Nanobody design against a FecR domain-containing protein

The target was a FecR protein domain-containing protein from Bacillales, possibly a single domain of it.

Target sequence: MAKLSKSGAFHFTTSGTKALFVVPKGVDGTIAISNNSNKAFVLLLNGAITISVKPYTIARIGTLSGGFSTRVAIRTRGAVNGAFIFQQT

Starting nanobody, numbered sequentially along the chain: EVQLVESGGGVVQPGGSLRLSCVASRIGGRLLAVAWYRQTPGNQRDWLATILVNGETAYADSVKGRFTVSRDNAKNTVYLQMNSLRPEDTALYYCRDGIYMYWGQGTLVTVSS

Predicted starting complex, target first:
Amino acid sequence: MAKLSKSGAFHFTTSGTKALFVVPKGVDGTIAISNNSNKAFVLLLNGAITISVKPYTIARIGTLSGGFSTRVAIRTRGAVNGAFIFQQT
Amino acid sequence: EVQLVESGGGVVQPGGSLRLSCVASRIGGRLLAVAWYRQTPGNQRDWLATILVNGETAYADSVKGRFTVSRDNAKNTVYLQMNSLRPEDTALYYCRDGIYMYWGQGTLVTVSS
């Protein structure tokens, strides 16, 4: 079976919760997310705050979907940009 | 360095109960979503149950109604309550958290007369 991989760049100019992608039900994997801006943002999984991504850093987190899908989003305070890579494990 | 540590395994008779614990050692943050798995020799690990940060739960059909996952965020601990145990529940049990993606040693559950 081919393993799921997703990636994308983002550039947001306003504050708020910004959806990035959805991990399907039953898929475990890892997210690497870069912050290429001077403001921190937080990563949300299914609406719950998990980690803060500091300016000019990369954060890594695993997703354990089990019987759930996982909506991946960030919450921003002002303009931010960066990229993400998701790879199924 | 932080790892998840499984505990609470042991030997019980059929029909018995056990409660497993999953705790983070030397953690600087809270547990995220936590999932329980089990494995018998020569087989892949089977997913059993997941509890989200917000307390929502999901279960594999093989354990639904017999196993209950719960969390105590103040203690940074997740539990797996296993009731009505059967010999086929004998396995090595593991937990995983979204931050820590490595398998630990697990905790052994043996269900036999």

All structures and binding effects described here were computed, and none was measured.

Round 1. Gly98→Leu, in the nanobody's CDR3, came out far behind the starting design in the prediction. Gly98 had made a main-chain hydrogen bond with the main chain of target Gly62, whereas the leucine variant could not be docked with confidence. Such a bond brings two backbones close together, probably leaving little room for a bulky side chain. The starting design remained the template.

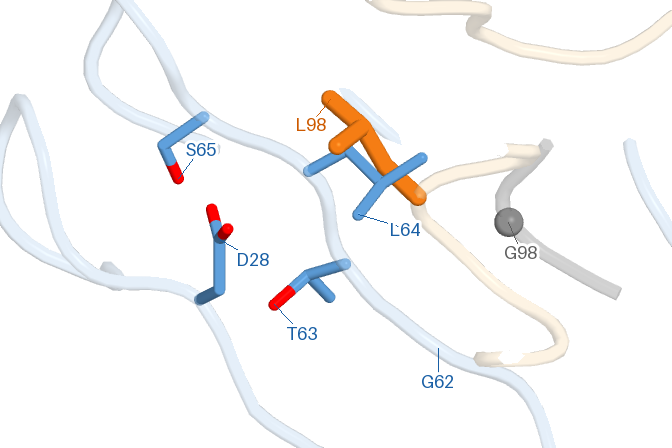
Gly98→Leu laid onto the earlier pose near target Gly62 and Leu64, with the old side chain in gray, the new one in orange and target residues in blue. Throughout, dashed lines are the polar contacts of just the one model drawn; only those that persist from model to model count as bonds in the text.

Round 2. Gly98→Ser was predicted to strengthen binding and became the template. Serine kept the main-chain bond with target Gly62, and Thr50 in the nanobody's CDR2 gained a hydrogen bond to the backbone of target Gly66. Serine is small enough for a tight space but less flexible than glycine, so it may have steadied the loop.

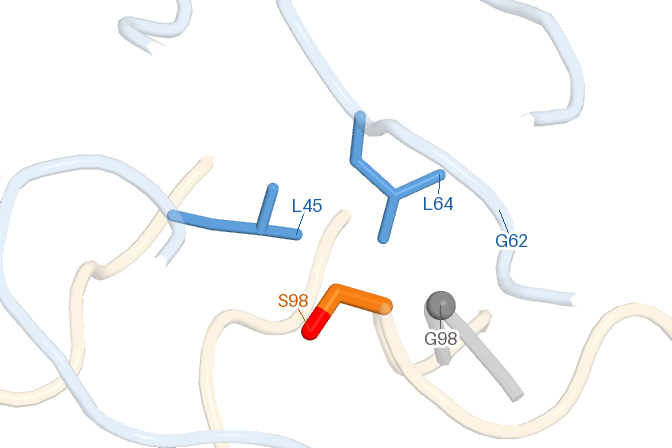
Gly98→Ser beside target Leu45, Gly62 and Leu64.

Round 3. With Leu32→Tyr in CDR1, predicted affinity was lower, and the template was kept. Leucine had rested against target Thr50; tyrosine instead lay against target Leu45, Asn46 and Ala48 and hydrogen-bonded to Asn46. Nanobody Ile99 picked up target Ile61, but nanobody Ala35 lost target Leu64. The new contacts apparently did not repay the loss of the original nonpolar packing.

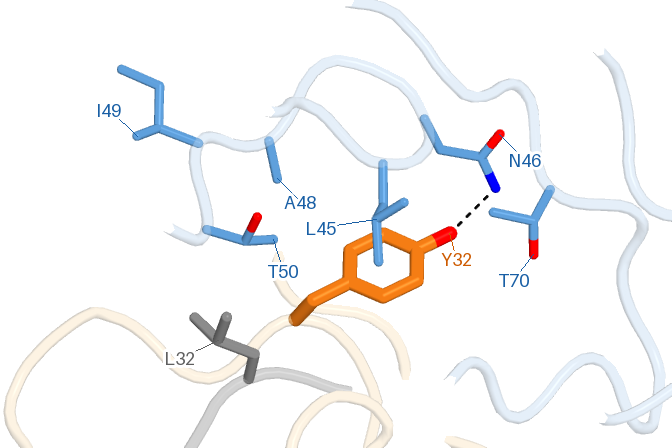
Leu32→Tyr with target Leu45, Asn46, Ala48 and Thr50.

Round 4. Leu52→Trp, in CDR2, was strongly disfavored by the calculation. Leu52 had been one of several nanobody side chains gathered around target Phe68, and with tryptophan no reliable pose emerged. An indole can pack well against phenylalanine, but here it was probably too large for the space.

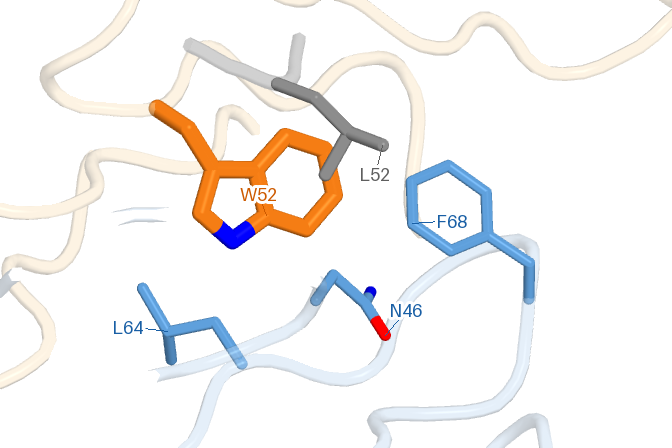
Leu52→Trp near target Asn46, Leu64 and Phe68.

Round 5. Ala58→Asp, also in CDR2, was predicted to weaken binding greatly. The alanine methyl had sat against target Gly67 and Phe68, while the aspartate variant had no dependable placement. A carboxylate there would likely have had to shed water without finding a charged partner in return.

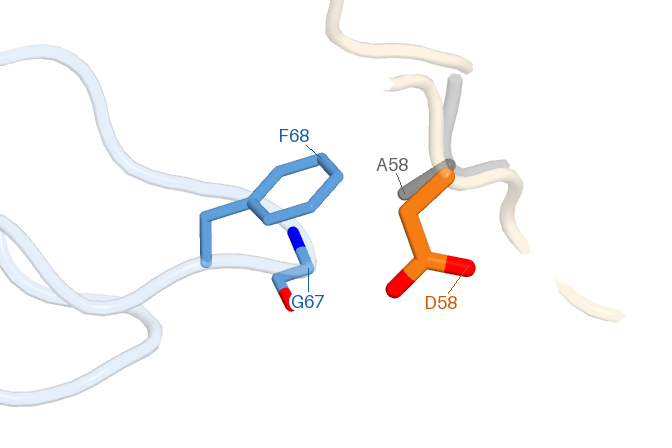
Ala58→Asp next to target Gly67 and Phe68.

Round 6. Gly28→Thr and Ala33→Gln, made together in CDR1, came out far ahead in the prediction, and both were carried into the new template. Nanobody position 28 had no persistent contact before or after. Ala33 had only grazed target Leu64, whereas the longer glutamine hydrogen-bonded to its backbone. In CDR3, Arg96 gained a salt bridge with target Asp28, and Ile99 came to rest on target Ile61. Glutamine offered the more visible explanation, but threonine could have shaped the loop, and the pair did not separate their contributions.

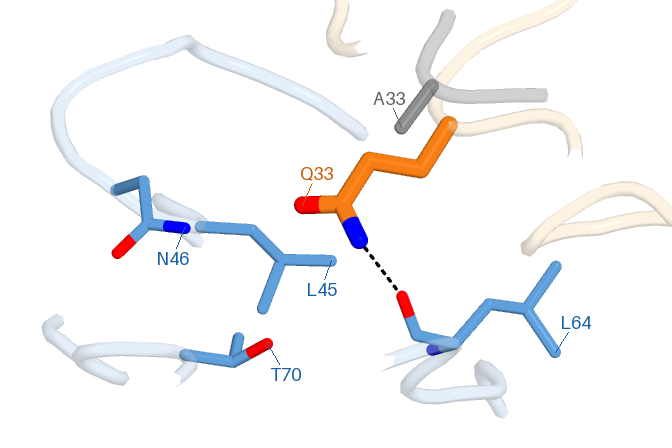
Ala33→Gln among target Leu45, Asn46, Leu64 and Thr70.

Round 7. Combining Leu52→Ile in CDR2 with Ser98→Gly in CDR3 gave a much lower predicted affinity. In the template, Leu52 lay on target Phe68, while Ser98 touched target Ile61 and made two hydrogen bonds to the Gly62 backbone, one through its own main chain. The variant yielded no trustworthy pose. Two separate parts of the interface had been altered at once, so this round could not assign the loss to either.

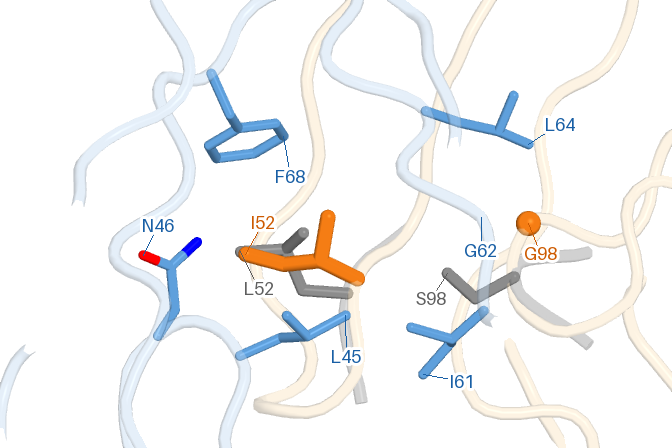
Leu52→Ile and Ser98→Gly with target Ile61, Gly62, Leu64 and Phe68.

Round 8. The calculation heavily disfavored Arg30→Lys in CDR1 together with Arg96→Tyr in CDR3. Arg30 had only brushed target Ile49, and lysine made no lasting contact. Tyr96 still packed on target Leu64 but could not replace the salt bridge to Asp28. Nanobody Gln33, Thr50 and Ser98 gained packing on Leu64, yet Ala35 lost it, Gln33 lost its backbone hydrogen bond, and framework Tyr37 let go of Asp28. Losing both polar links to that aspartate was a plausible cause, although a contribution from Lys30 could not be excluded.

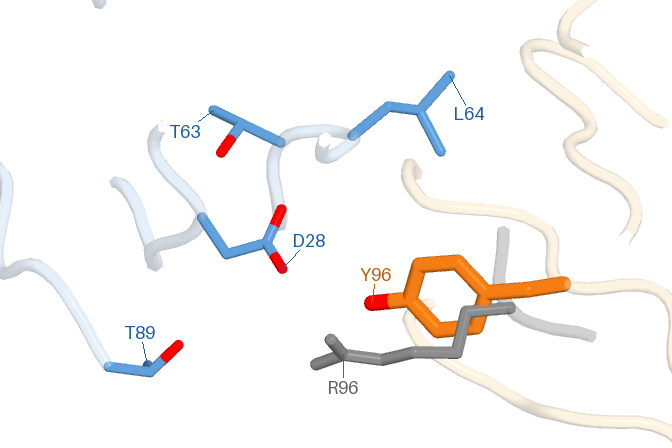
Arg96→Tyr near target Asp28, Thr63 and Leu64.

Round 9. Leu52→Phe with Glu56→Asp, both in CDR2, came out behind the template in the prediction. Phe52 stayed on target Phe68, but the shorter Asp56 no longer reached that ring as glutamate had. Nanobody Trp47 gained packing on Phe68, and Val53 on target Thr50. Nanobody Tyr37 switched its hydrogen bond from target Asp28 to the Ser65 backbone, while nanobody Gln33 and Thr50 lost theirs to the Leu64 and Gly66 backbones. The pair seemed to trade useful polar contacts for less valuable packing.

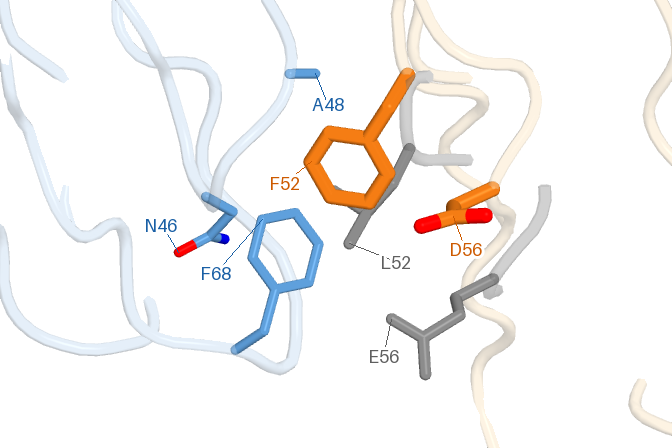
Leu52→Phe and Glu56→Asp with target Asn46, Ala48 and Phe68.

Round 10. Arg96→Leu was predicted to weaken binding severely. Arginine had both packed on target Leu64 and paired with Asp28, and with leucine the complex could not be modelled convincingly. Leucine could imitate the aliphatic stem of arginine but had neither its reach nor its charge, suggesting that hydrophobic contact alone was insufficient here.

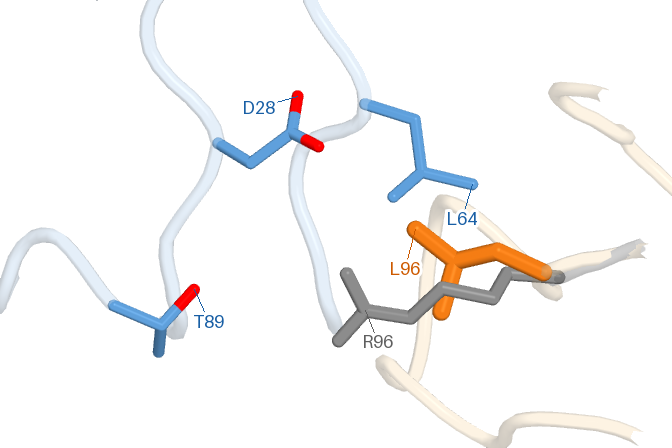
Arg96→Leu laid onto the earlier pose, with target Asp28, Leu64 and Thr89.

Round 11. For Leu52→Phe alone, predicted affinity was far lower than the template's. The new ring packed on target Phe68 as leucine had, and nanobody Trp47 again joined it. However, the hydrogen bonds from nanobody Gln33 and Thr50 to the target backbone disappeared, as did the contact of Val53 with target Ala48. These bonds had also been lost in round 9, implying that the larger residue disturbed the surrounding fit. The contacts did not clearly explain why the penalty had been milder with Asp56 present.

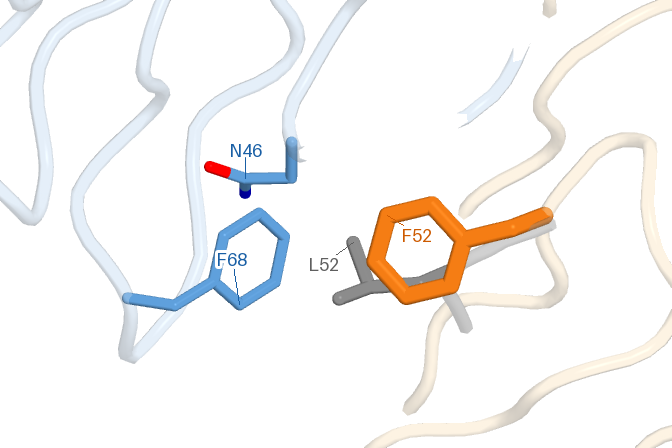
Leu52→Phe beside target Asn46 and Phe68.

Round 12. On its own, Ser98→Gly fell far behind in the prediction. Glycine preserved the main-chain bond with target Gly62 but gave up serine's second bond to that residue and its packing on Ile61. The salt bridge between nanobody Arg96 and target Asp28 also vanished. Together with rounds 1 and 2, this suggested that a small polar side chain helped hold CDR3 in position.

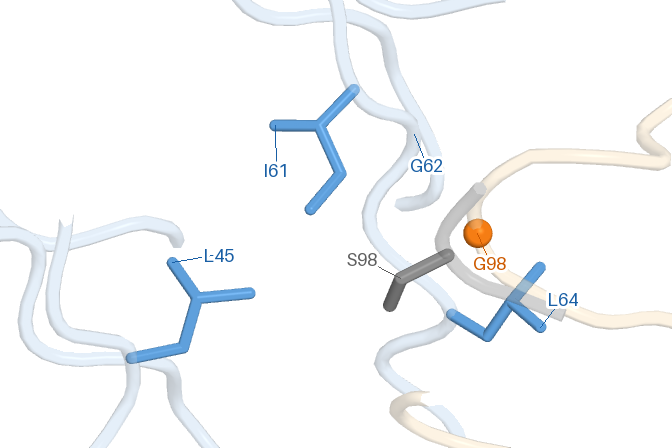
Ser98→Gly with target Ile61, Gly62 and Leu64.

Round 13. Arg96→Ala was strongly disfavored by the calculation. Alanine could make no salt bridge with target Asp28 and scarcely reached Leu64, and the nanobody shifted on the target. Its Ile99 now met target Thr50, but its Ala35, Thr50 and Val53 lost their contacts with target Leu64, Gly66 and Ala48, respectively. The arginine therefore appeared to help set the orientation of the whole binder.

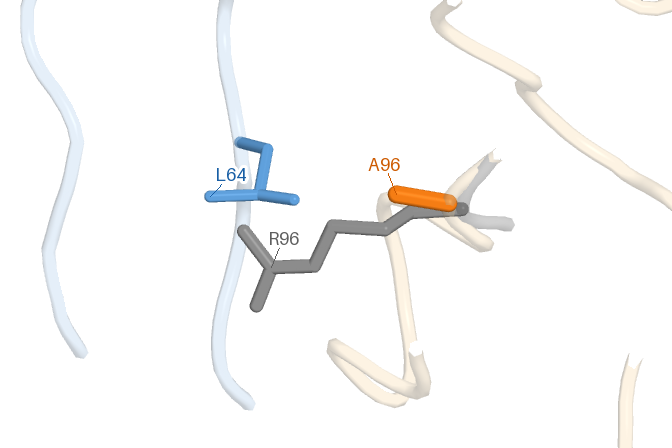
Arg96→Ala near target Leu64, with the old binder laid onto the new pose.

Round 14. Gln33→Val left predicted affinity essentially unchanged, and the template retained glutamine. Valine replaced the hydrogen bond to the backbone of target Leu64 with packing against the same residue. That bond was thus apparently dispensable, provided this CDR1 position engaged Leu64 in another way.

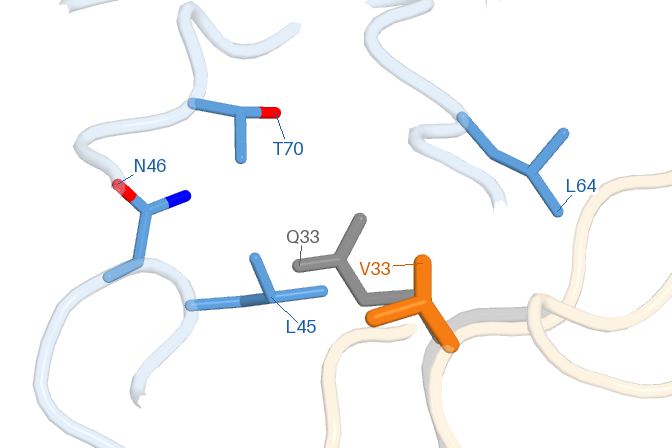
Gln33→Val among target Leu45, Asn46, Leu64 and Thr70.

Round 15. Arg96→Thr and Ser98→Phe, combined in CDR3, were predicted to weaken binding greatly. The template's contacts from these positions to target Asp28, Ile61, Gly62 and Leu64 gave way to a model with no credible pose. Threonine removed the positive charge, and phenylalanine added bulk where leucine had already fared poorly. Either might have been enough to account for the result.

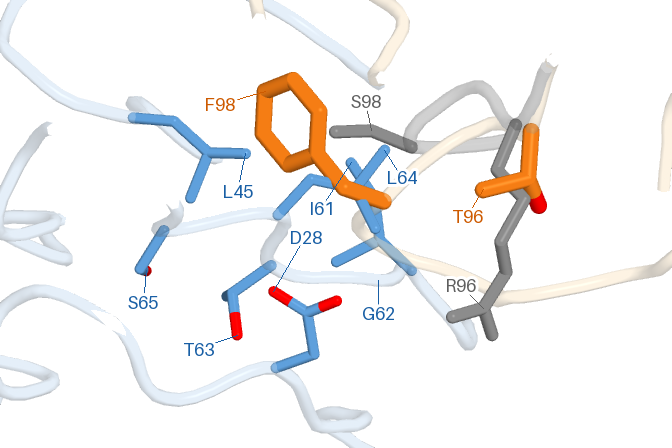
Arg96→Thr and Ser98→Phe laid onto the earlier pose, with target Asp28, Ile61, Gly62 and Leu64.

Round 16. Met101→Leu, in CDR3, came out about level in the prediction, so methionine stayed. Both side chains lay against target Gly62. The position seemed to need a medium-sized nonpolar group, with no particular role for the sulfur.

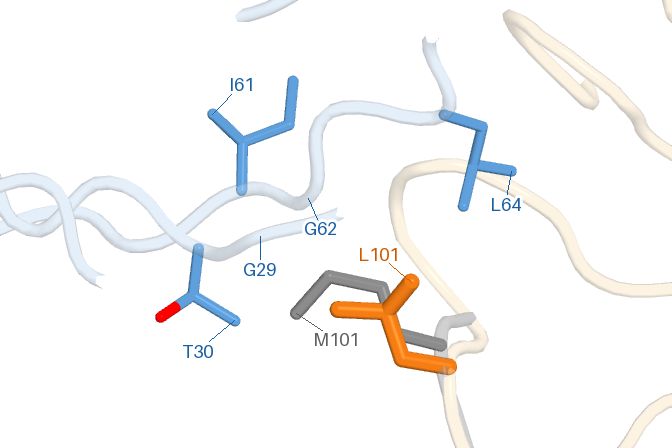
Met101→Leu near target Thr30, Ile61 and Gly62.

Round 17. With Glu56→Lys in CDR2, predicted affinity dropped sharply. Lysine packed on target Phe68 just as glutamate had, so the contacts did not explain the loss. Charge reversal may have mattered, since the target carries more basic than acidic residues, but Glu56 had no salt-bridge partner in the model.

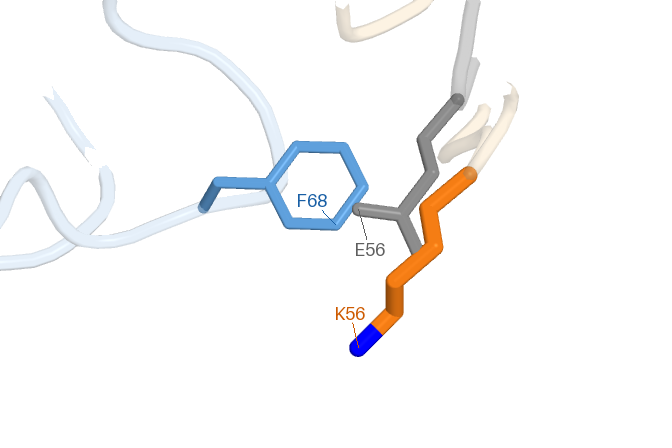
Glu56→Lys beside target Phe68.

Round 18. Leu52→Ile alone was disfavored by the calculation, though less severely than when paired with Gly98 in round 7. Isoleucine kept the contact with target Phe68, leaving no obvious loss to point to. Because it branches nearer the backbone than leucine, it may have fitted the ring or the CDR2 conformation less well.

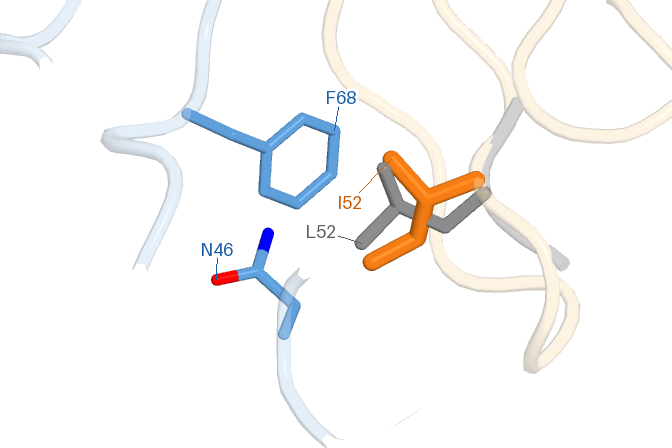
Leu52→Ile with target Asn46 and Phe68.

The best design overall was the template from round 6, carrying Gly28→Thr, Ala33→Gln and Gly98→Ser. It came out far ahead of the starting nanobody in the prediction, with moderate confidence in the modelled interface.

Final sequence: EVQLVESGGGVVQPGGSLRLSCVASRITGRLLQVAWYRQTPGNQRDWLATILVNGETAYADSVKGRFTVSRDNAKNTVYLQMNSLRPEDTALYYCRDSIYMYWGQGTLVTVSS

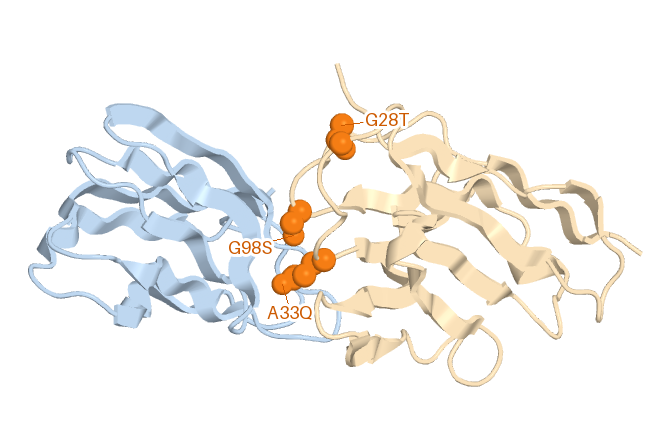
The final complex, with the target in pale blue, the nanobody in pale orange and the side chains that differ from the start as orange spheres.

The predictions favored a binder that held the target at three places. At target Asp28, they favored nanobody Arg96, supplying a salt bridge while also packing on Leu64, with Tyr37 adding a hydrogen bond. Along target Ile61, Gly62 and Leu64, they favored a small polar Ser98 bonded to the backbone, supported by Ile99 and Ala35; glutamine or valine served at nanobody position 33, and methionine or leucine at 101. Around target Gly66, Gly67 and Phe68, they favored Leu52, a small Ala58 and Glu56, alongside nanobody Trp47 and Thr50, which were never varied. Nanobody Leu32 and Val53 added nonpolar contacts with target Thr50 and Ala48.

The calculations argued against replacing the nanobody's Arg96 with an uncharged residue, putting glycine or a bulky group at 98, and using an aromatic or isoleucine at 52. They also disfavored tyrosine at 32, lysine at 56 and aspartate at 58. In these predictions, the target rewarded closely fitting side chains that preserved the salt bridge and the network of bonds to its backbone more than it rewarded added bulk.